Engineer: The target is an actinomycete protein, the Activator of Hsp90 ATPase homologue 1/2-like C-terminal domain-containing protein.

Target sequence: MTNAEQPHATHANGDYQKTIRVQAHPDKLFDALTTPSGLTAWWTDATGSGDTGGELRFSFDPPEPCVMHVDQATRPFSVQWTVTSCDFLPDWVDTHPTFTITPVGGDASELQFRHHGLTPELECIEQCTRGWDHFLESLRQYVEVGRGMPRGSSADKARRIRESS

Starting minibinder: SYTEEEQMANVHQLIPIVDRAQNRFEELKAAGDNDGQIALYEALKAELRKAAVTPKGKVFADYAIDYMKGLVEKAQ

Co-folded model of the target and the binder:
């Protein structure tokens, strides 16, 4: 008889986190997280600098961008942001999207994503969880095969329709 | 054995060590200090090997050591 405990136990007080396997070299994955062209390709329109101490600005279709301070970008292993402004998603302010890249041999990486402060108490948690699930897969696809599913893509629109039911 | 959280905590302990070494490497490179770059690599290797205690930590440390070795070799 299998133990009823599941490997994806409820994270009642924990930050959103997800680990994905990416068939790409750590530098390629790091570039996708630190360049405006990379960020635009898998997530949403991005401008600014992804280097340590820089500022990234993301368009999510309101007049004002979602703004991130780049707390750390240590090539090719680590990227952390602080959300400094995000009018359409105010729950995100002062939270920290954090990406950790661990090599796993060959041309493969493991990406550990943790959004410090994105917890079950936030109003946005269901939508943001589904959003990160989608965009982390978008990141993997972009890095592996050169085509992501950014905001406004066919795949993103289809996902949004499914989730609105 | 180590949980995934323990392994990632170990990796997170190593990241600041690597970041400081990479910043120092850039200073030494700008100064043209080749002997300093080699000493930095040896110090990084020793520090990472001491601090890497989990399987994921050890894989990370080995890769970061080799990455710095490549930076130093390219700068020579």
């Amino acid at each position: 008889m299998t133990n009823a405990e599941q490997p994806h136990a409820t994270h009642a007080n924990g930050d959103y986190q997800k680990t994905i396997r990416v068939q790409a070299h750590p530098d390629k994955l790091f570039d996708a997280l630190t360049t405006p062209s990379g960020l635009t390709a898998w997530w949403t329109d991005a401008t600014g600098s992804g280097d340590t101490g820089g500022e990234l600005r993301f368009s999510f279709d309101p007049p004002e961008p979602c703004v991130m301070h780049v707390d750390q970008a240590t090539r090719p292993f680590s990227v952390q942001w602080t959300v400094t402004s995000c009018d359409f998603l105010p729950d995100w302010v002062d939270t920290h999207p954090t990406f950790t890249i661990t090599p796993v041999g060959g041309d493969a990486s493991e990406l550990q994503f943790r959004h410090h402060g994105l917890t079950p108490e936030l109003e946005c948690i269901e939508q943001c969880t589904r959003g990160w699930d989608h965009f982390l897969e978008s990141l993997r696809q972009y890095v592996e095969v050169g085509r992501g599913m950014p905001r406004g893509s066919s795949a993103d629109k289809a996902r949004r329709i499914r989730e609105s039911s | 054995s180590y949980t995934e959280e323990e392994q990632m905590a170990n990796v997170h302990q190593l990241i600041p060590i690597v970041d400081r070494a990479q910043n120092r490497f850039e200073e030494l490179k700008a100064a043209g200090d080749n002997d300093g770059q080699i000493a930095l690599y040896e110090a990084l290797k020793a520090e990472l090997r001491k601090a890497a205690v989990t399987p994921k930590g050890k894989v990370f440390a080995d890769y970061a050591i080799d990455y710095m070795k490549g930076l130093v070799e390219k700068a020579q």

Analyst: All structures and binding effects here are computed, not measured, and may be mistaken.

Engineer: What does the binder swap D19H do? The aspartate, in helix 1, touches and hydrogen-bonds to target T74.

Analyst: The modelled interaction gets weaker, so the starting design remains the incumbent. Histidine keeps the T74 bond and reaches target Q72, while binder H12 gains a hydrogen bond to target Q112. These contacts don't explain the decline.

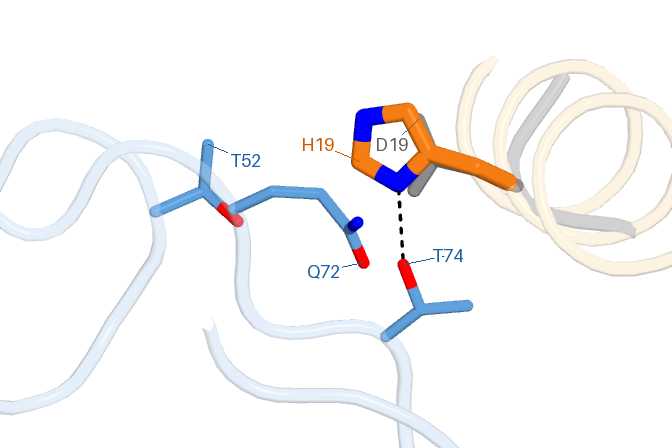
D19H near T52, Q72 and T74, with the old side chain gray, the new one orange and target residues blue. In every panel, a dashed line is a polar contact in that particular model; some don't hold up in repeat predictions, and the text doesn't count them.

Engineer: Binder I15, also in helix 1, rests against target S78. What about I15H?

Analyst: This mutant is predicted to bind much more weakly. Histidine trades S78 for target F77 and T100 and hydrogen-bonds to T102, while contacts shift at binder M8, D19 and Q22. A polar ring probably fits poorly here and disturbs the helix's seating.

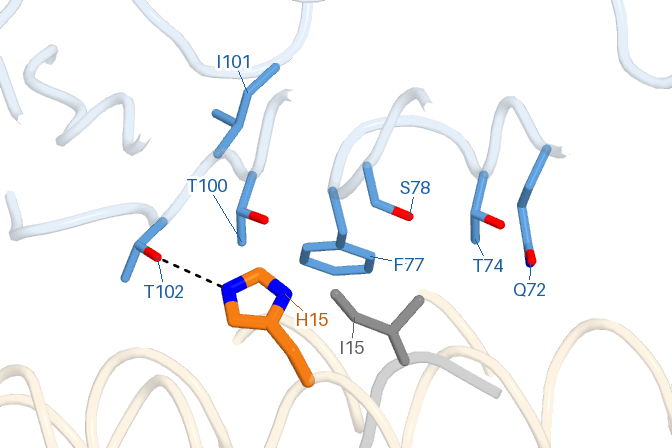
I15H among target F77, S78, T100 and T102.

Engineer: In binder helix 3, F60 lies against target F77. How does F60L fare?

Analyst: The modelled interaction gets stronger, making this the incumbent. Leucine still meets F77, and binder I15 now does too, though binder Y67 leaves target P76. The smaller hydrophobic side chain may let both helices settle around the target's ring.

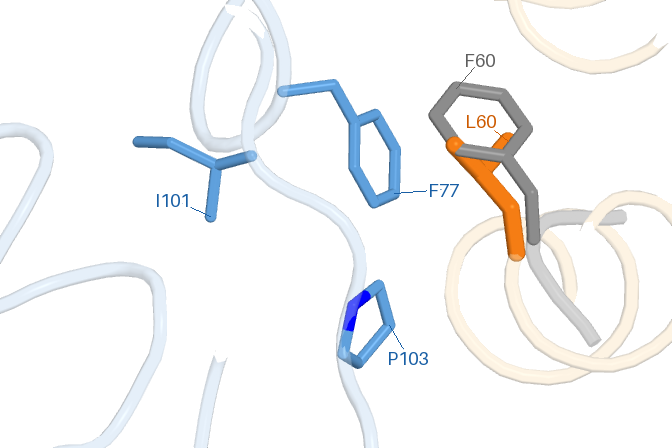
F60L with target F77, I101 and P103.

Engineer: Binder K56, in helix 3, forms a salt bridge with target E110. And with K56R?

Analyst: Predicted binding is far weaker. The bridge survives and binder Y63 gains contact with target H25, so the contacts offer no clear cause. Positive charge alone is apparently not enough.

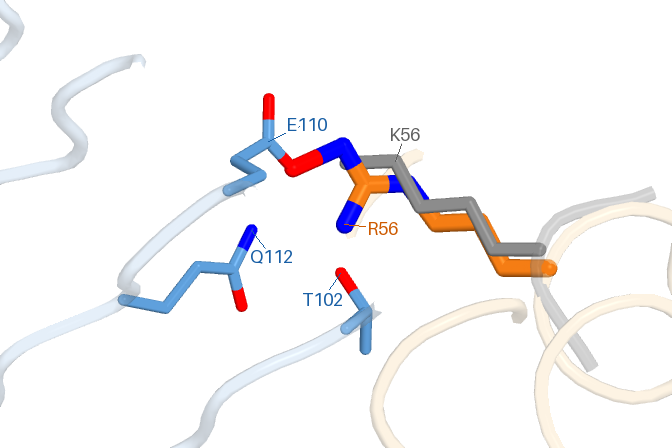
K56R beside target T102, E110 and Q112.

Engineer: Take Q22V. This helix 1 glutamine hydrogen-bonds to the backbone of target R75.

Analyst: The modelled interaction weakens sharply. Valine makes no lasting contact with the target, probably because it lacks both the reach and the amide needed for that bond.

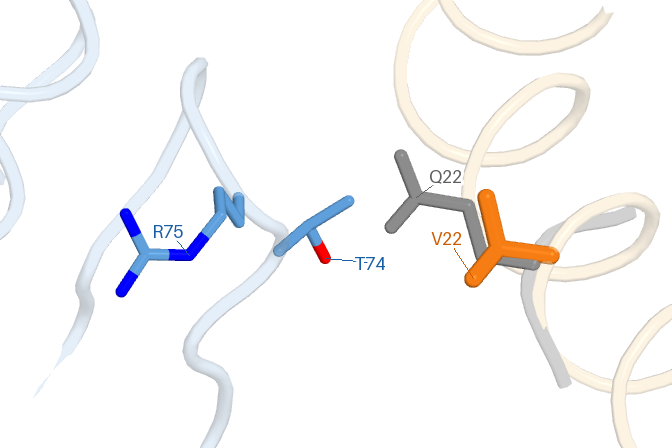
Q22V near target T74 and R75.

Engineer: Back at the binder lysine that pairs with target E110, what does K56M do?

Analyst: It is predicted to bind more weakly than the incumbent. Methionine touches target T102 but cannot form the salt bridge. Since arginine keeps the bridge and fares worse still, lysine's slim shape may matter along with its charge.

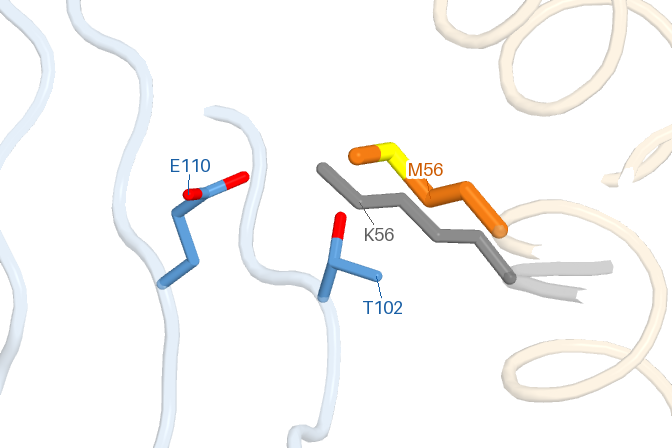
K56M with target T102 and E110.

Engineer: Binder A64 sits against target F77 from helix 3. What happens with A64Q?

Analyst: The modelled interaction is about as strong as before, and the incumbent stays. Glutamine keeps the F77 contact, while binder Y67 loses touch with target R75. There seems to be room for a longer neutral side chain.

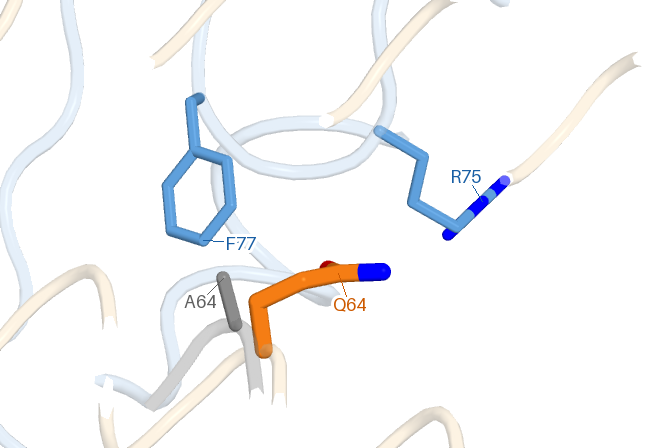
A64Q near target R75 and F77.

Engineer: And A64E, replacing that same alanine next to F77?

Analyst: The mutant is predicted to bind far more weakly, and its position on the target is uncertain. Glutamate is about the size of glutamine, so the likely problem is negative charge beside a hydrophobic ring.

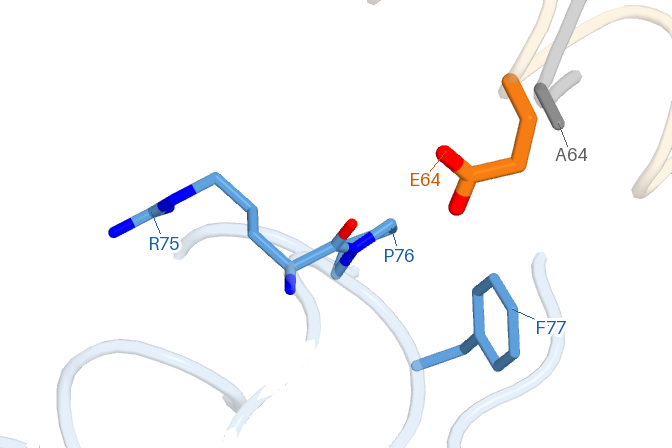
A64E with target R75, P76 and F77.

Engineer: Binder M8, early in helix 1, lies across target T100 and Q112. How about M8R?

Analyst: The modelled interaction gets much weaker. Arginine keeps Q112 but loses T100, and elsewhere binder Y63 hydrogen-bonds to target D27. A charged tip probably covers this strand surface less well than methionine.

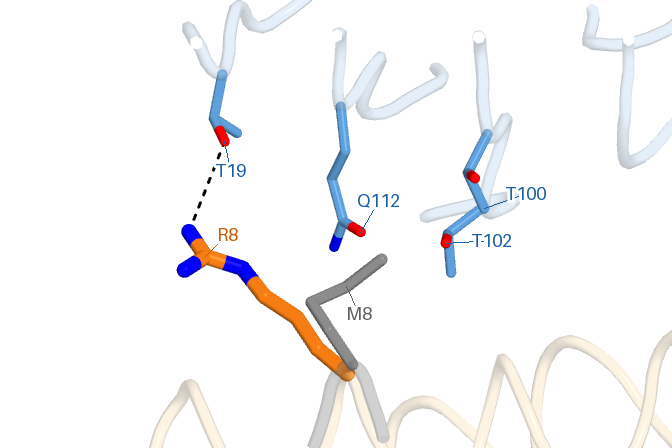
M8R near target T100, T102 and Q112.

Engineer: What does V59Y do? The helix 3 valine touches target P103.

Analyst: Predicted binding is essentially unchanged, so the swap isn't kept. Tyrosine holds P103, extends to target V104 and G105, and hydrogen-bonds to the G105 backbone. That bond may merely replace one with water.

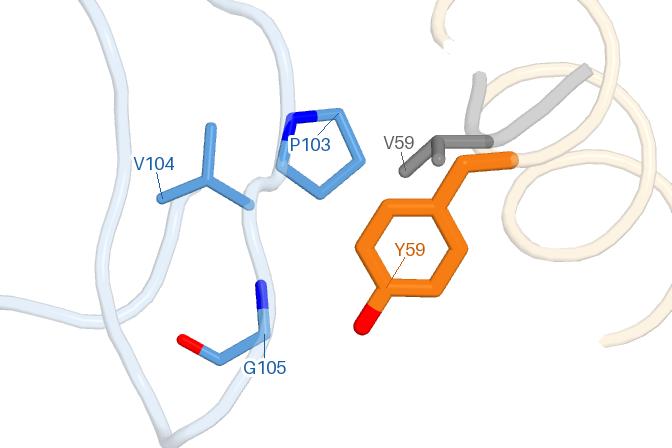
V59Y alongside target P103, V104 and G105.

Engineer: Consider M8L, again replacing the binder methionine over target T100 and Q112.

Analyst: The modelled interaction holds steady, and the incumbent keeps methionine. Leucine preserves both contacts, while binder H12 switches from resting on T100 to hydrogen-bonding with it. Together with the arginine result, this suggests a preference for nonpolar side chains.

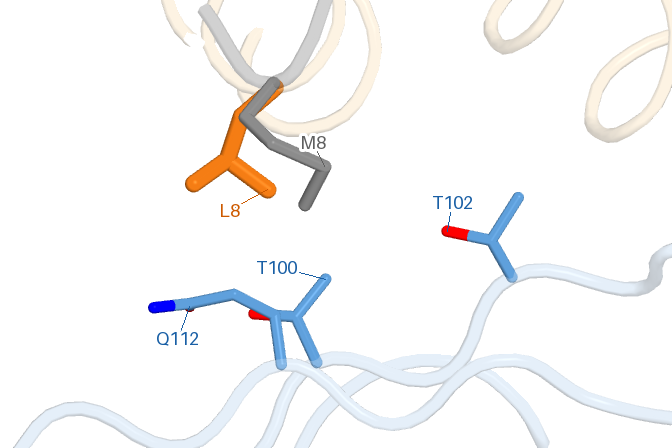
M8L with target T100, T102 and Q112.

Engineer: With L60 in place, binder I15 touches target F77 as well as S78. How does I15H fare in this setting?

Analyst: Again it is predicted to bind much more weakly, this time without a reliable placement on the target. The drop in both backgrounds suggests that this site suits a branched hydrocarbon better than a polar ring.

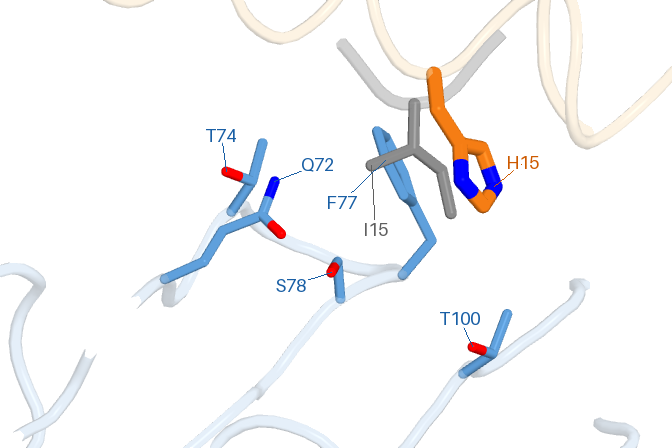
I15H near target T74, F77, S78 and T100.

Engineer: Binder V18 meets target F77 from helix 1. What about V18F?

Analyst: This mutant is predicted to bind more tightly and becomes the incumbent, with L60 retained. Phenylalanine stays against F77, plausibly covering it more fully. Binder Y67 also gains contact with target P76 and D27, including a hydrogen bond to D27.

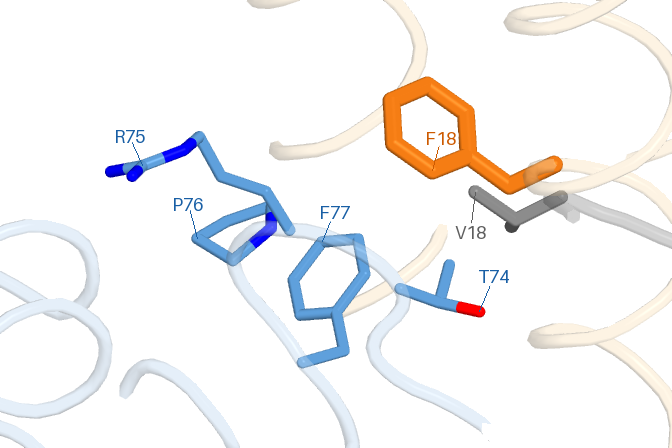
V18F with target T74, R75, P76 and F77.

Engineer: That helix 3 tyrosine now touches target D27, R75 and P76, hydrogen-bonding to D27. What follows from Y67Q?

Analyst: The modelled interaction hardly changes, and tyrosine stays. Glutamine only grazes D27, so the tyrosine's contacts seem dispensable and probably aren't the main source of the V18F gain.

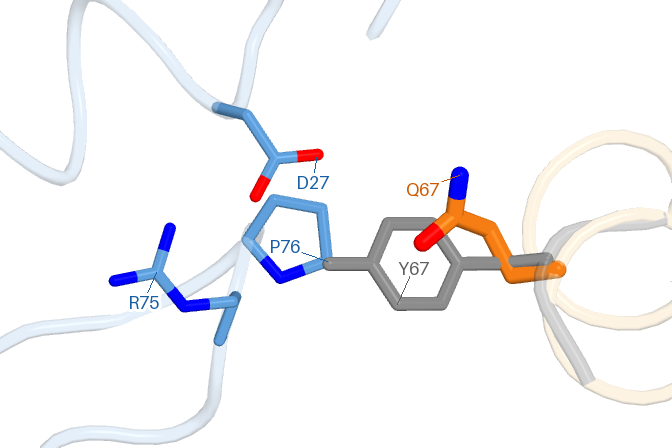
Y67Q near target D27, R75 and P76.

Engineer: Binder L60 rests on target F77. How does L60N compare?

Analyst: Predicted binding falls steeply. Asparagine still touches F77, but binder V11 loses target T102, while binder H12 gains a hydrogen bond to target T100. Asparagine is close to leucine in size, so burying a polar amide is the likely cost.

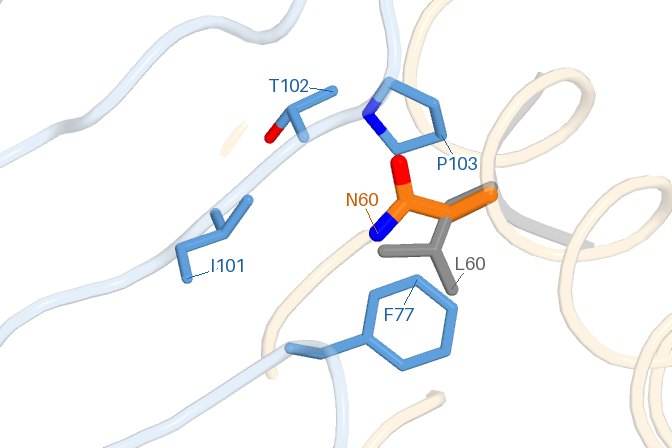
L60N among target F77, I101, T102 and P103.

Engineer: Binder Y63, in helix 3, spans target P26, F77 and P103. What does Y63Q do?

Analyst: The modelled interaction becomes far weaker. Glutamine keeps F77 and P103 but loses P26. A broad aromatic ring probably fills the space between the prolines and the phenylalanine better than a narrow polar chain.

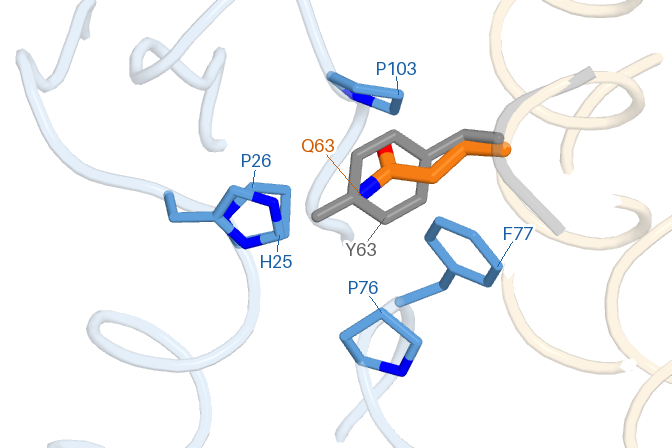
Y63Q with target P26, F77 and P103.

Engineer: What about F18R, replacing the binder ring that lies against target F77?

Analyst: It is predicted to bind much more weakly, with no dependable bound arrangement. Valine and phenylalanine both suit this position better, which points to a cost for charge near F77, perhaps worsened by nearby target R75.

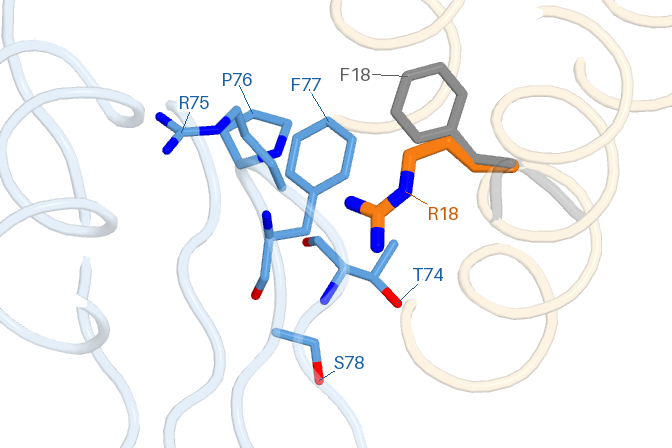
F18R laid onto the earlier design's pose, near target R75, P76 and F77.

Engineer: Binder H12, in helix 1, leans on target T100. And H12N?

Analyst: Predicted binding stays about level, so the incumbent stands. Asparagine only brushes T100, suggesting that the histidine's contact contributes little.

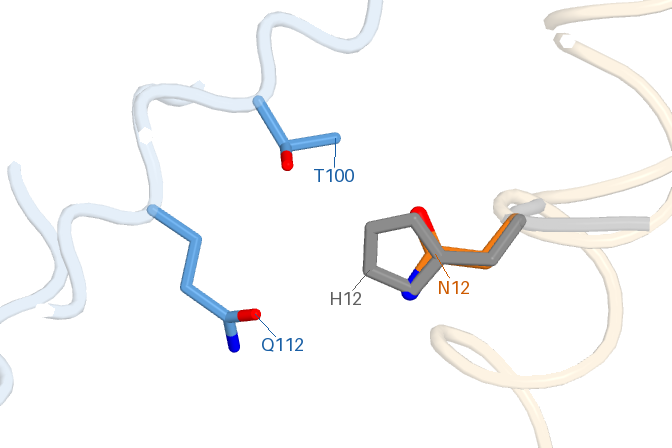
H12N near target T100 and Q112.

Engineer: Which design comes out best overall?

Analyst: The one carrying F60L and V18F. It is predicted to bind much more tightly than the start, and its interface is modelled with confidence.

Final sequence: SYTEEEQMANVHQLIPIFDRAQNRFEELKAAGDNDGQIALYEALKAELRKAAVTPKGKVLADYAIDYMKGLVEKAQ

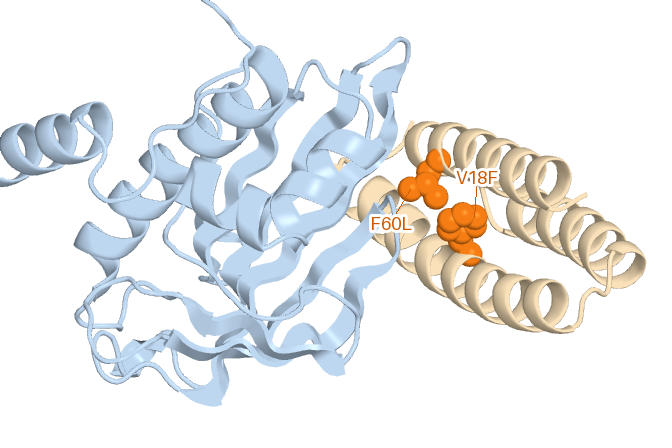
The whole final complex, with the target pale blue, the binder pale orange and the side chains that differ from the start as orange spheres.

Engineer: What does this target want from a binder?

Analyst: The predictions favor a hydrophobic cluster around target F77, drawn from binder helices 1 and 3. That means isoleucine at 15, phenylalanine at 18, leucine at 60, and tyrosine at 63 reaching target P26 and P103. Binder position 8 favors methionine or leucine over target T100 and Q112.

Around that core, they favor binder D19 bonding to target T74, binder Q22 to the target R75 backbone, and binder K56 pairing with target E110. Binder positions 12, 59 and 67 each tolerate the swap tried, and 64 accepts neutral glutamine.

They argue against charge at binder positions 8, 18 and 64, against polar replacements at 15, 60 and 63, and against assuming that an extra contact or a preserved salt bridge means tighter predicted binding.